The target is a MutT/nudix family protein.

Target sequence: MSKHATLALCFRNLEKGPQNTEILLVCEKKRLDDPKEDWMWSLPGGKCCNKKWLNVGCCPEKPEKTVVREVKEETGYRAKIKKPVSSQELTNPERQNKFMRYVYLIEVTGGKMLENKTPSGSNSPQWFKLSAIPRNLFYSHQNIIRDFFTKKLLRK

Starting binder sequence: MTEEELEELAYALFLLAYYGVNDEAEKELEKILKKASPSQRKKVMKILDKFMKEAEKADKKKKKKKQ

This is the structural model for those sequences.
């Protein structure tokens, strides 16, 4: 499987309209080695396979499995995919390699939200009202949320 | 426009104001807003104001927590 990353749009009460909808975000520090850098919020997600654990190349994990696994690992929730939202080829500017980013609409099906604050990764999952999404959310993730809601309206 | 569509329009406008603009989406949303009746536009603006006030309240709560 080619290299890929996934992001999850996890909503609660989406069918009841934006005033009653919540979105699930996780807290992440952009630069873990910089004590001055503040934590950033992000959509749940991550890359296929942990390269530190596999020296033989990319894991054969499909994007659909990746996103569900990452939601479970970062948030504690079990989840299923409702539908694909977007896919985009991106270039890692540091390594100059290409990878696919997949965005999925996710339904939480069970589990219990994690309460952990590890220094090494995304932690502290939280539900936010759509009117109270934190401003310190990664820019590309802000765009994904905005595009999701504007495209839904414009299709009509 | 339905009540659901008015709420969705209000939220889309809120996102553009809150997170910044996509010029194409802004123009299309403005077209939709201009086609709405005066009473529908008033309702959209009331809902948008509610979203803006909730966002401002959330920002103040975050600042107090950090002190």

All structures here are computed models, and the effects on binding are predictions that no experiment has checked.

The first variant carries L9Y, in helix 1 of the binder, and is a poorer predicted binder than the starting design. The original leucine rests against target L153, a simple pairing of hydrophobic side chains. With tyrosine, the binder cannot be placed reliably on the target, so there are no new contacts to interpret. Plausibly, a larger ring with a polar tip suits this spot less well than leucine. The starting design remains the current lead.

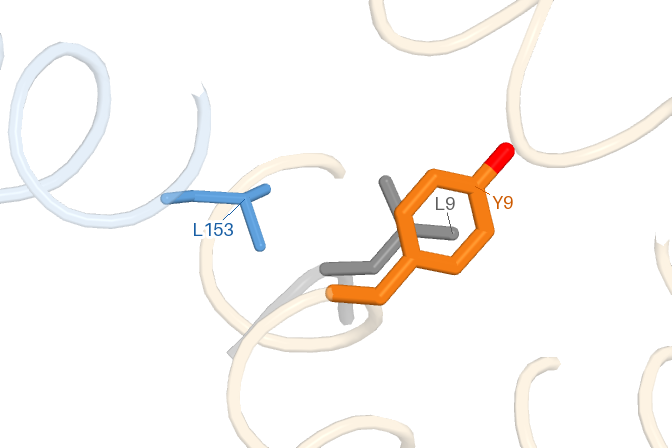
Binder substitution L9Y beside target L153, with the old side chain in gray, the new one in orange and the target in blue. The close-ups each come from a single predicted structure, whose polar contacts are dashed; the text counts only contacts that most of the models share.

With E28I, in helix 2, the predicted effect is neutral. Isoleucine lies against target L154 just as the glutamate does, and binder A25 also comes into contact with that leucine. This suggests that the negative charge at position 28 is dispensable, since a purely hydrocarbon side chain serves about equally well. The substitution is not kept.

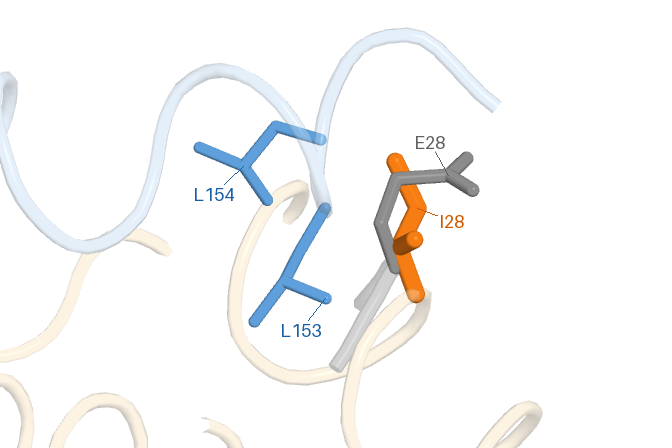
Binder substitution E28I with target L153 and L154.

E5D, near the start of helix 1, gives a better predicted binder. The glutamate only grazes target L153 and K156, whereas the aspartate forms a salt bridge with K156. Both side chains are acidic, so the gain probably comes from geometry: aspartate is one methylene shorter and appears to hold its carboxylate where the lysine can meet it. This variant becomes the current lead.

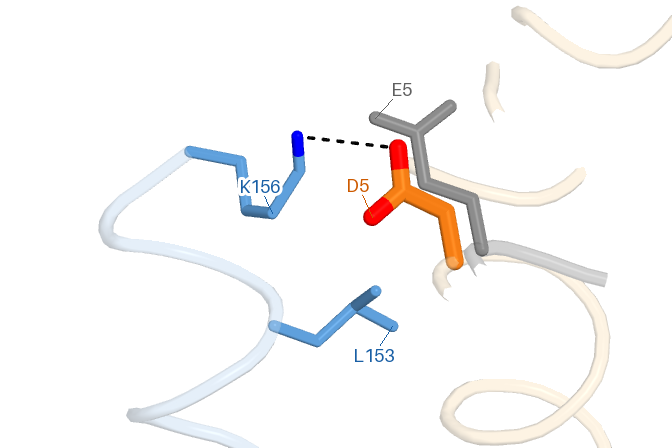
Binder substitution E5D with target L153 and K156.

The predicted effect of A55L, in helix 3, is strongly negative. In the current lead, the alanine sits just within reach of target S131, while the leucine variant yields no trustworthy model of the complex. A slight contact need not mean there is room to fill. The likely reading is that leucine crowds either the target loop or the binder's own neighboring side chains, and alanine stays.

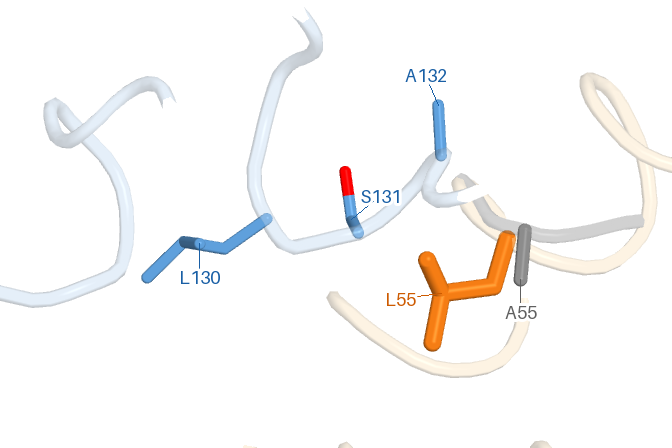
Binder substitution A55L, overlaid on the current lead's pose, with target L130, S131 and A132.

E7R reverses a charge in helix 1 and makes a poorer predicted binder. The glutamate lies along target G17, P18 and Q19 and accepts a hydrogen bond from the Q19 backbone. Arginine still touches P18 and Q19 but gives up G17 and that bond. Binder E8 also loses contact with target P18, and binder K50 loses its hydrogen bond to target Q19, although binder Y19 gains contact with target Q142. An acidic residue here may help organize the surrounding side chains. The current lead is unchanged.

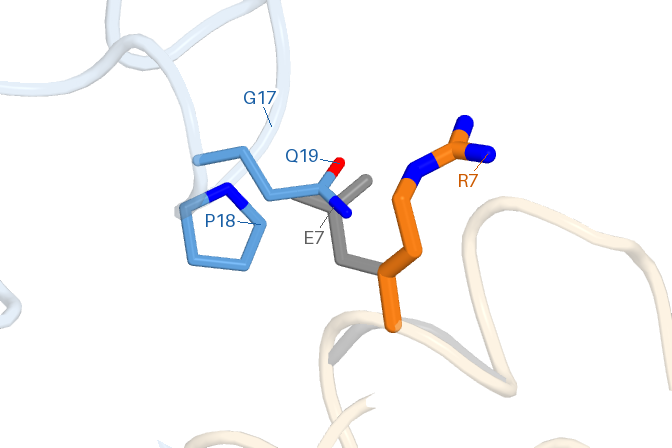
Binder substitution E7R with target G17, P18 and Q19.

Back at binder position 9, L9D has a strongly negative predicted effect. The leucine's contact with target L153 gives way to a model in which the binder's placement is uncertain. Aspartate offers little hydrophobic surface, and its charge is costly to remove from water. Taken with L9Y, the result suggests that this position prefers a nonpolar side chain of about leucine's size, and L9 is retained.

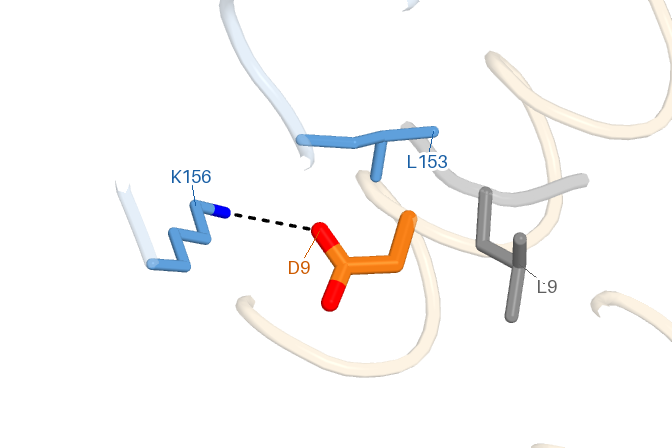
Binder substitution L9D with target L153 and K156.

The variant with F14T, also in helix 1, is a much poorer predicted binder and is set aside. The phenylalanine ring presses against target S131, and with threonine no dependable binding arrangement emerges. Threonine covers far less surface, and its branching near the backbone is less favorable in a helix. Either could matter, so the ring may be supporting the binder's fold as well as the interface.

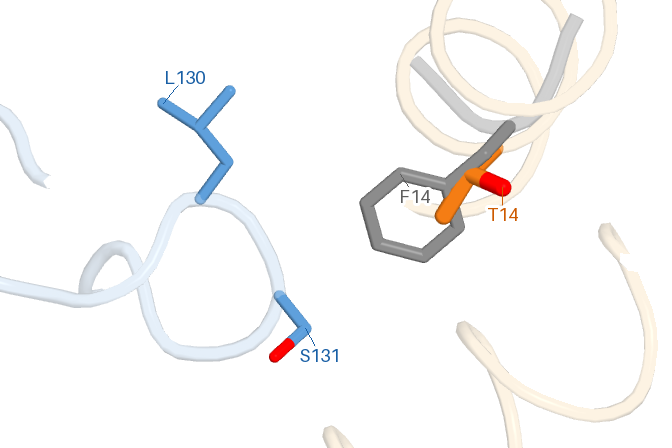
Binder substitution F14T with target L130 and S131.

K66Q, at the far end of helix 3, leaves predicted binding essentially unchanged. Neither lysine nor glutamine makes a lasting contact with the target, which fits the indifference to charge. Some distant contacts shift: binder Y19 trades target R135 for Q142, and binder L16 moves off target R146. Such rearrangements can evidently occur in the models with little net effect. The substitution is not carried forward.

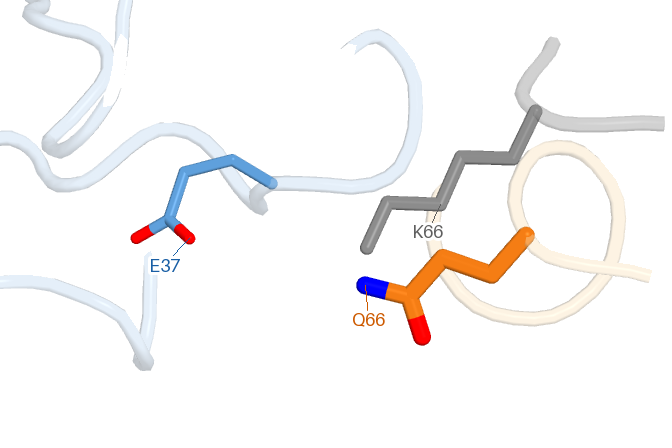
Binder substitution K66Q with target E37.

For Y11E, in the middle of helix 1, the predicted effect is strongly negative. The tyrosine nestles among target P18, L130 and F149 and forms a hydrogen bond to the L130 backbone. Its chemistry matches both features of the site, with a ring for the nonpolar side chains and a hydroxyl for the backbone. The glutamate variant has no reliable docked position, probably because it removes the ring and brings a charge into hydrophobic surroundings. Tyrosine stays.

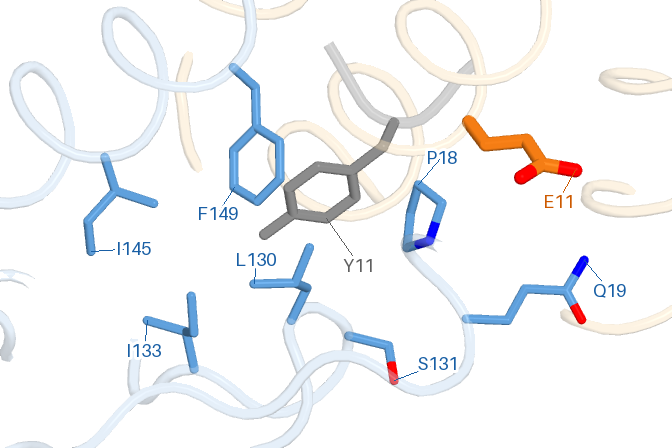
Binder substitution Y11E among target residues including P18, L130 and F149.

Y19Q, at the end of helix 1, produces a much poorer predicted binder. In the current lead, the tyrosine contacts target I133 and R135 and hydrogen-bonds to the I133 backbone. Glutamine instead touches only target Q142. Binder L15 also loses target I145, while binder E8 gains packing against target K152. A flexible polar side chain seems unable to replace the broad surface of an aromatic ring, and the variant is dropped.

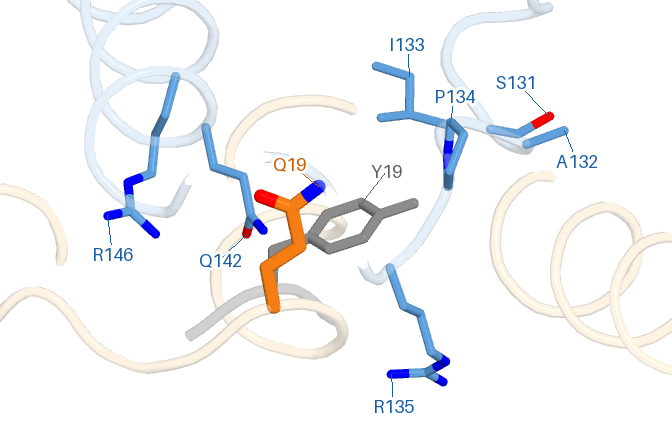
Binder substitution Y19Q among target residues including I133, R135 and Q142.

I32V trims a side chain in helix 2, and its predicted effect is positive. Isoleucine contacts target L153 and L154, whereas valine merely brushes L154, so the local contacts do not explain the gain. Farther away, binder Y18 gains a hydrogen bond to the backbone of target I133, and binder Y19 gains one to the backbone of target P134, along with contact to Q142. Binder Y18 gives up its hydrogen bond to target R135, and binder L16 leaves target R146. The smaller residue may let the binder settle differently. The current lead now carries E5D and I32V.

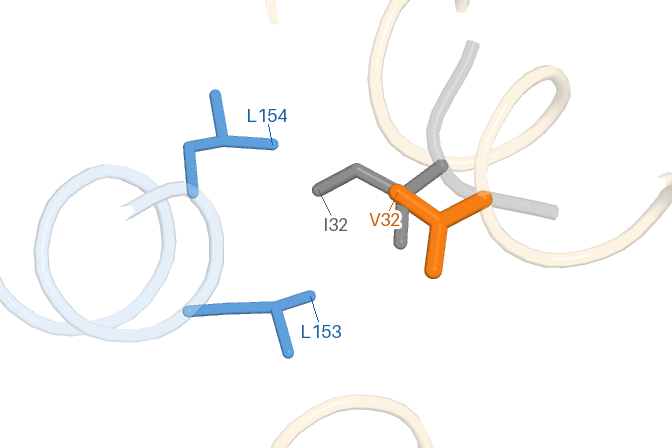
Binder substitution I32V with target L153 and L154.

With E7L, the design is a much poorer predicted binder. Leucine keeps none of the glutamate's steady contacts with target G17, P18 and Q19, and its side chain cannot form a hydrogen bond. The loss spreads to helix 3, where binder K50 no longer bonds to target Q19 and binder F51 separates from target Q19 and S131. As with arginine, removing the acid appears to unsettle the neighborhood. The substitution is rejected.

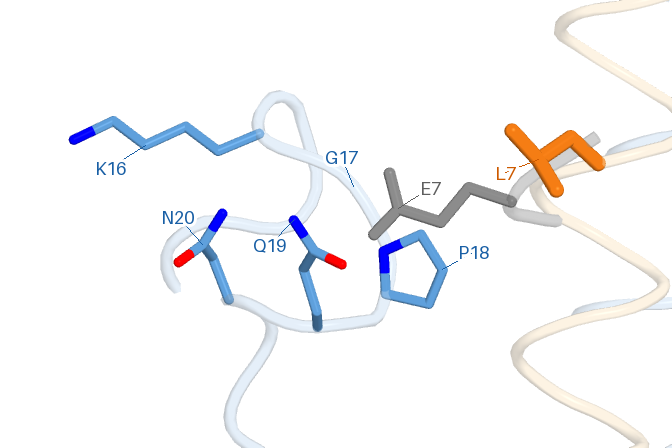
Binder substitution E7L with the target segment from K16 to N20.

Y11R also has a strongly negative predicted effect. The tyrosine's packing against target P18, L130 and F149 and its bond to the L130 backbone have no clear replacement, because the modeled complex is too uncertain to read. Arginine is long and can donate hydrogen bonds, but it is also charged. Since both charges fare badly here, the site probably favors a neutral aromatic side chain, and the current lead keeps Y11.

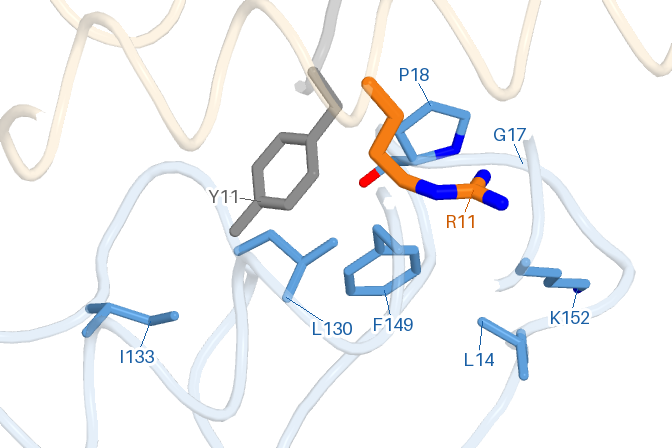
Binder substitution Y11R among target residues including P18, L130, F149 and K152.

E28K turns the current lead into a much poorer predicted binder and is not adopted. Lysine still lies against target L154, and the only contact lost is between binder N22 and target R146, which hardly accounts for so large a change. Because isoleucine is tolerated here in the starting design, the added positive charge is a likelier cause than the missing acid. It may be repelled by this basic stretch of the target, which includes R146, K152 and K156.

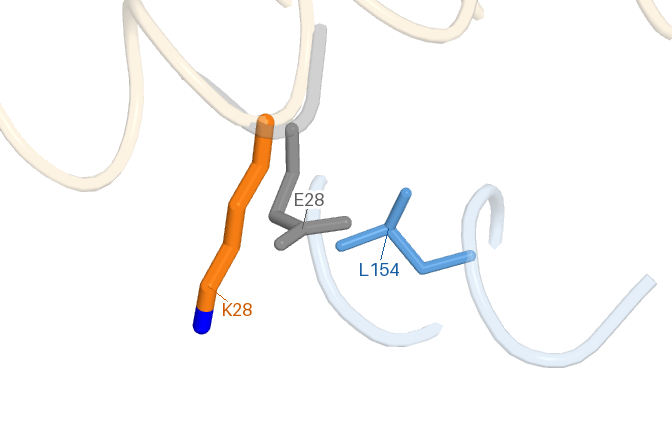
Binder substitution E28K with target L154.

Y19F removes a hydroxyl group and yields a better predicted binder. The tyrosine's hydrogen bond to the backbone of target P134 disappears, but phenylalanine keeps the contacts with target I133 and Q142 and adds I145. Binder L16 regains target R146 as binder N22 loses it, and binder F51 loses target S131. Read alongside Y19Q, this suggests that the ring's hydrophobic packing matters more than a polar group. Y19F joins E5D and I32V in the current lead.

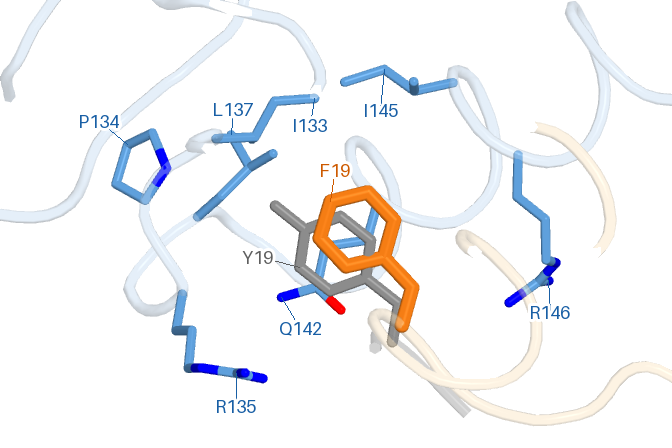
Binder substitution Y19F among target residues including I133, P134, Q142 and I145.

The predicted effect of E7D is neutral. The shorter aspartate touches only target P18, giving up G17, Q19 and the backbone hydrogen bond. Binder E8 loses target P18, while binder E4 gains a salt bridge with target K156 that may compensate. Unlike arginine and leucine, aspartate preserves the negative charge and leaves the bond from binder K50 to target Q19 intact. Charge therefore seems more important here than the glutamate's particular contacts. The current lead stays as it is.

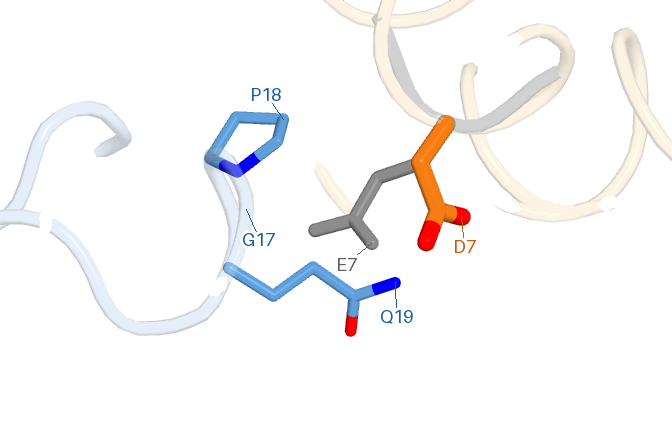
Binder substitution E7D with target G17, P18 and Q19.

The best design overall combines E5D, I32V and Y19F. It is a much better predicted binder than the starting design, and its interface is modeled with confidence.

Final binder sequence: MTEEDLEELAYALFLLAYFGVNDEAEKELEKVLKKASPSQRKKVMKILDKFMKEAEKADKKKKKKKQ

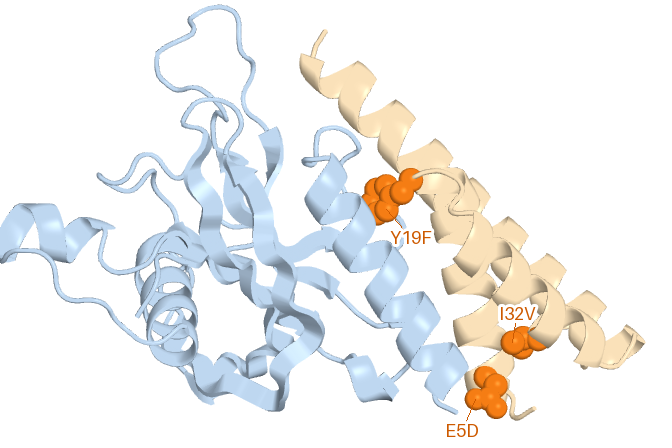
The whole final complex, with the target in pale blue, the binder in pale orange and binder side chains D5, V32 and F19 as orange spheres.

For this target, the predictions favor a binder whose first helix presents a hydrophobic, largely aromatic face. Binder Y11 fits among target P18, L130 and F149, binder F14 covers target S131, and binder L9 meets target L153. Binder position 19 does best with phenylalanine, against target I133, Q142 and I145. Binder L15, Y18 and several helix 3 residues extend the modeled interface, though no variant tests them.

Around that face, the predictions favor acidic side chains: aspartate at binder position 5 to pair with target K156, and either glutamate or aspartate at position 7, beside target P18. Smaller residues suit the margins, with valine preferred to isoleucine at binder position 32 and alanine to leucine at 55. The binder changes to avoid are a positive charge at 7 or 28, leucine at 7, a charged or bulky polar residue at 9, extra bulk at 55, and loss of the aromatic ring at 11, 14 or 19.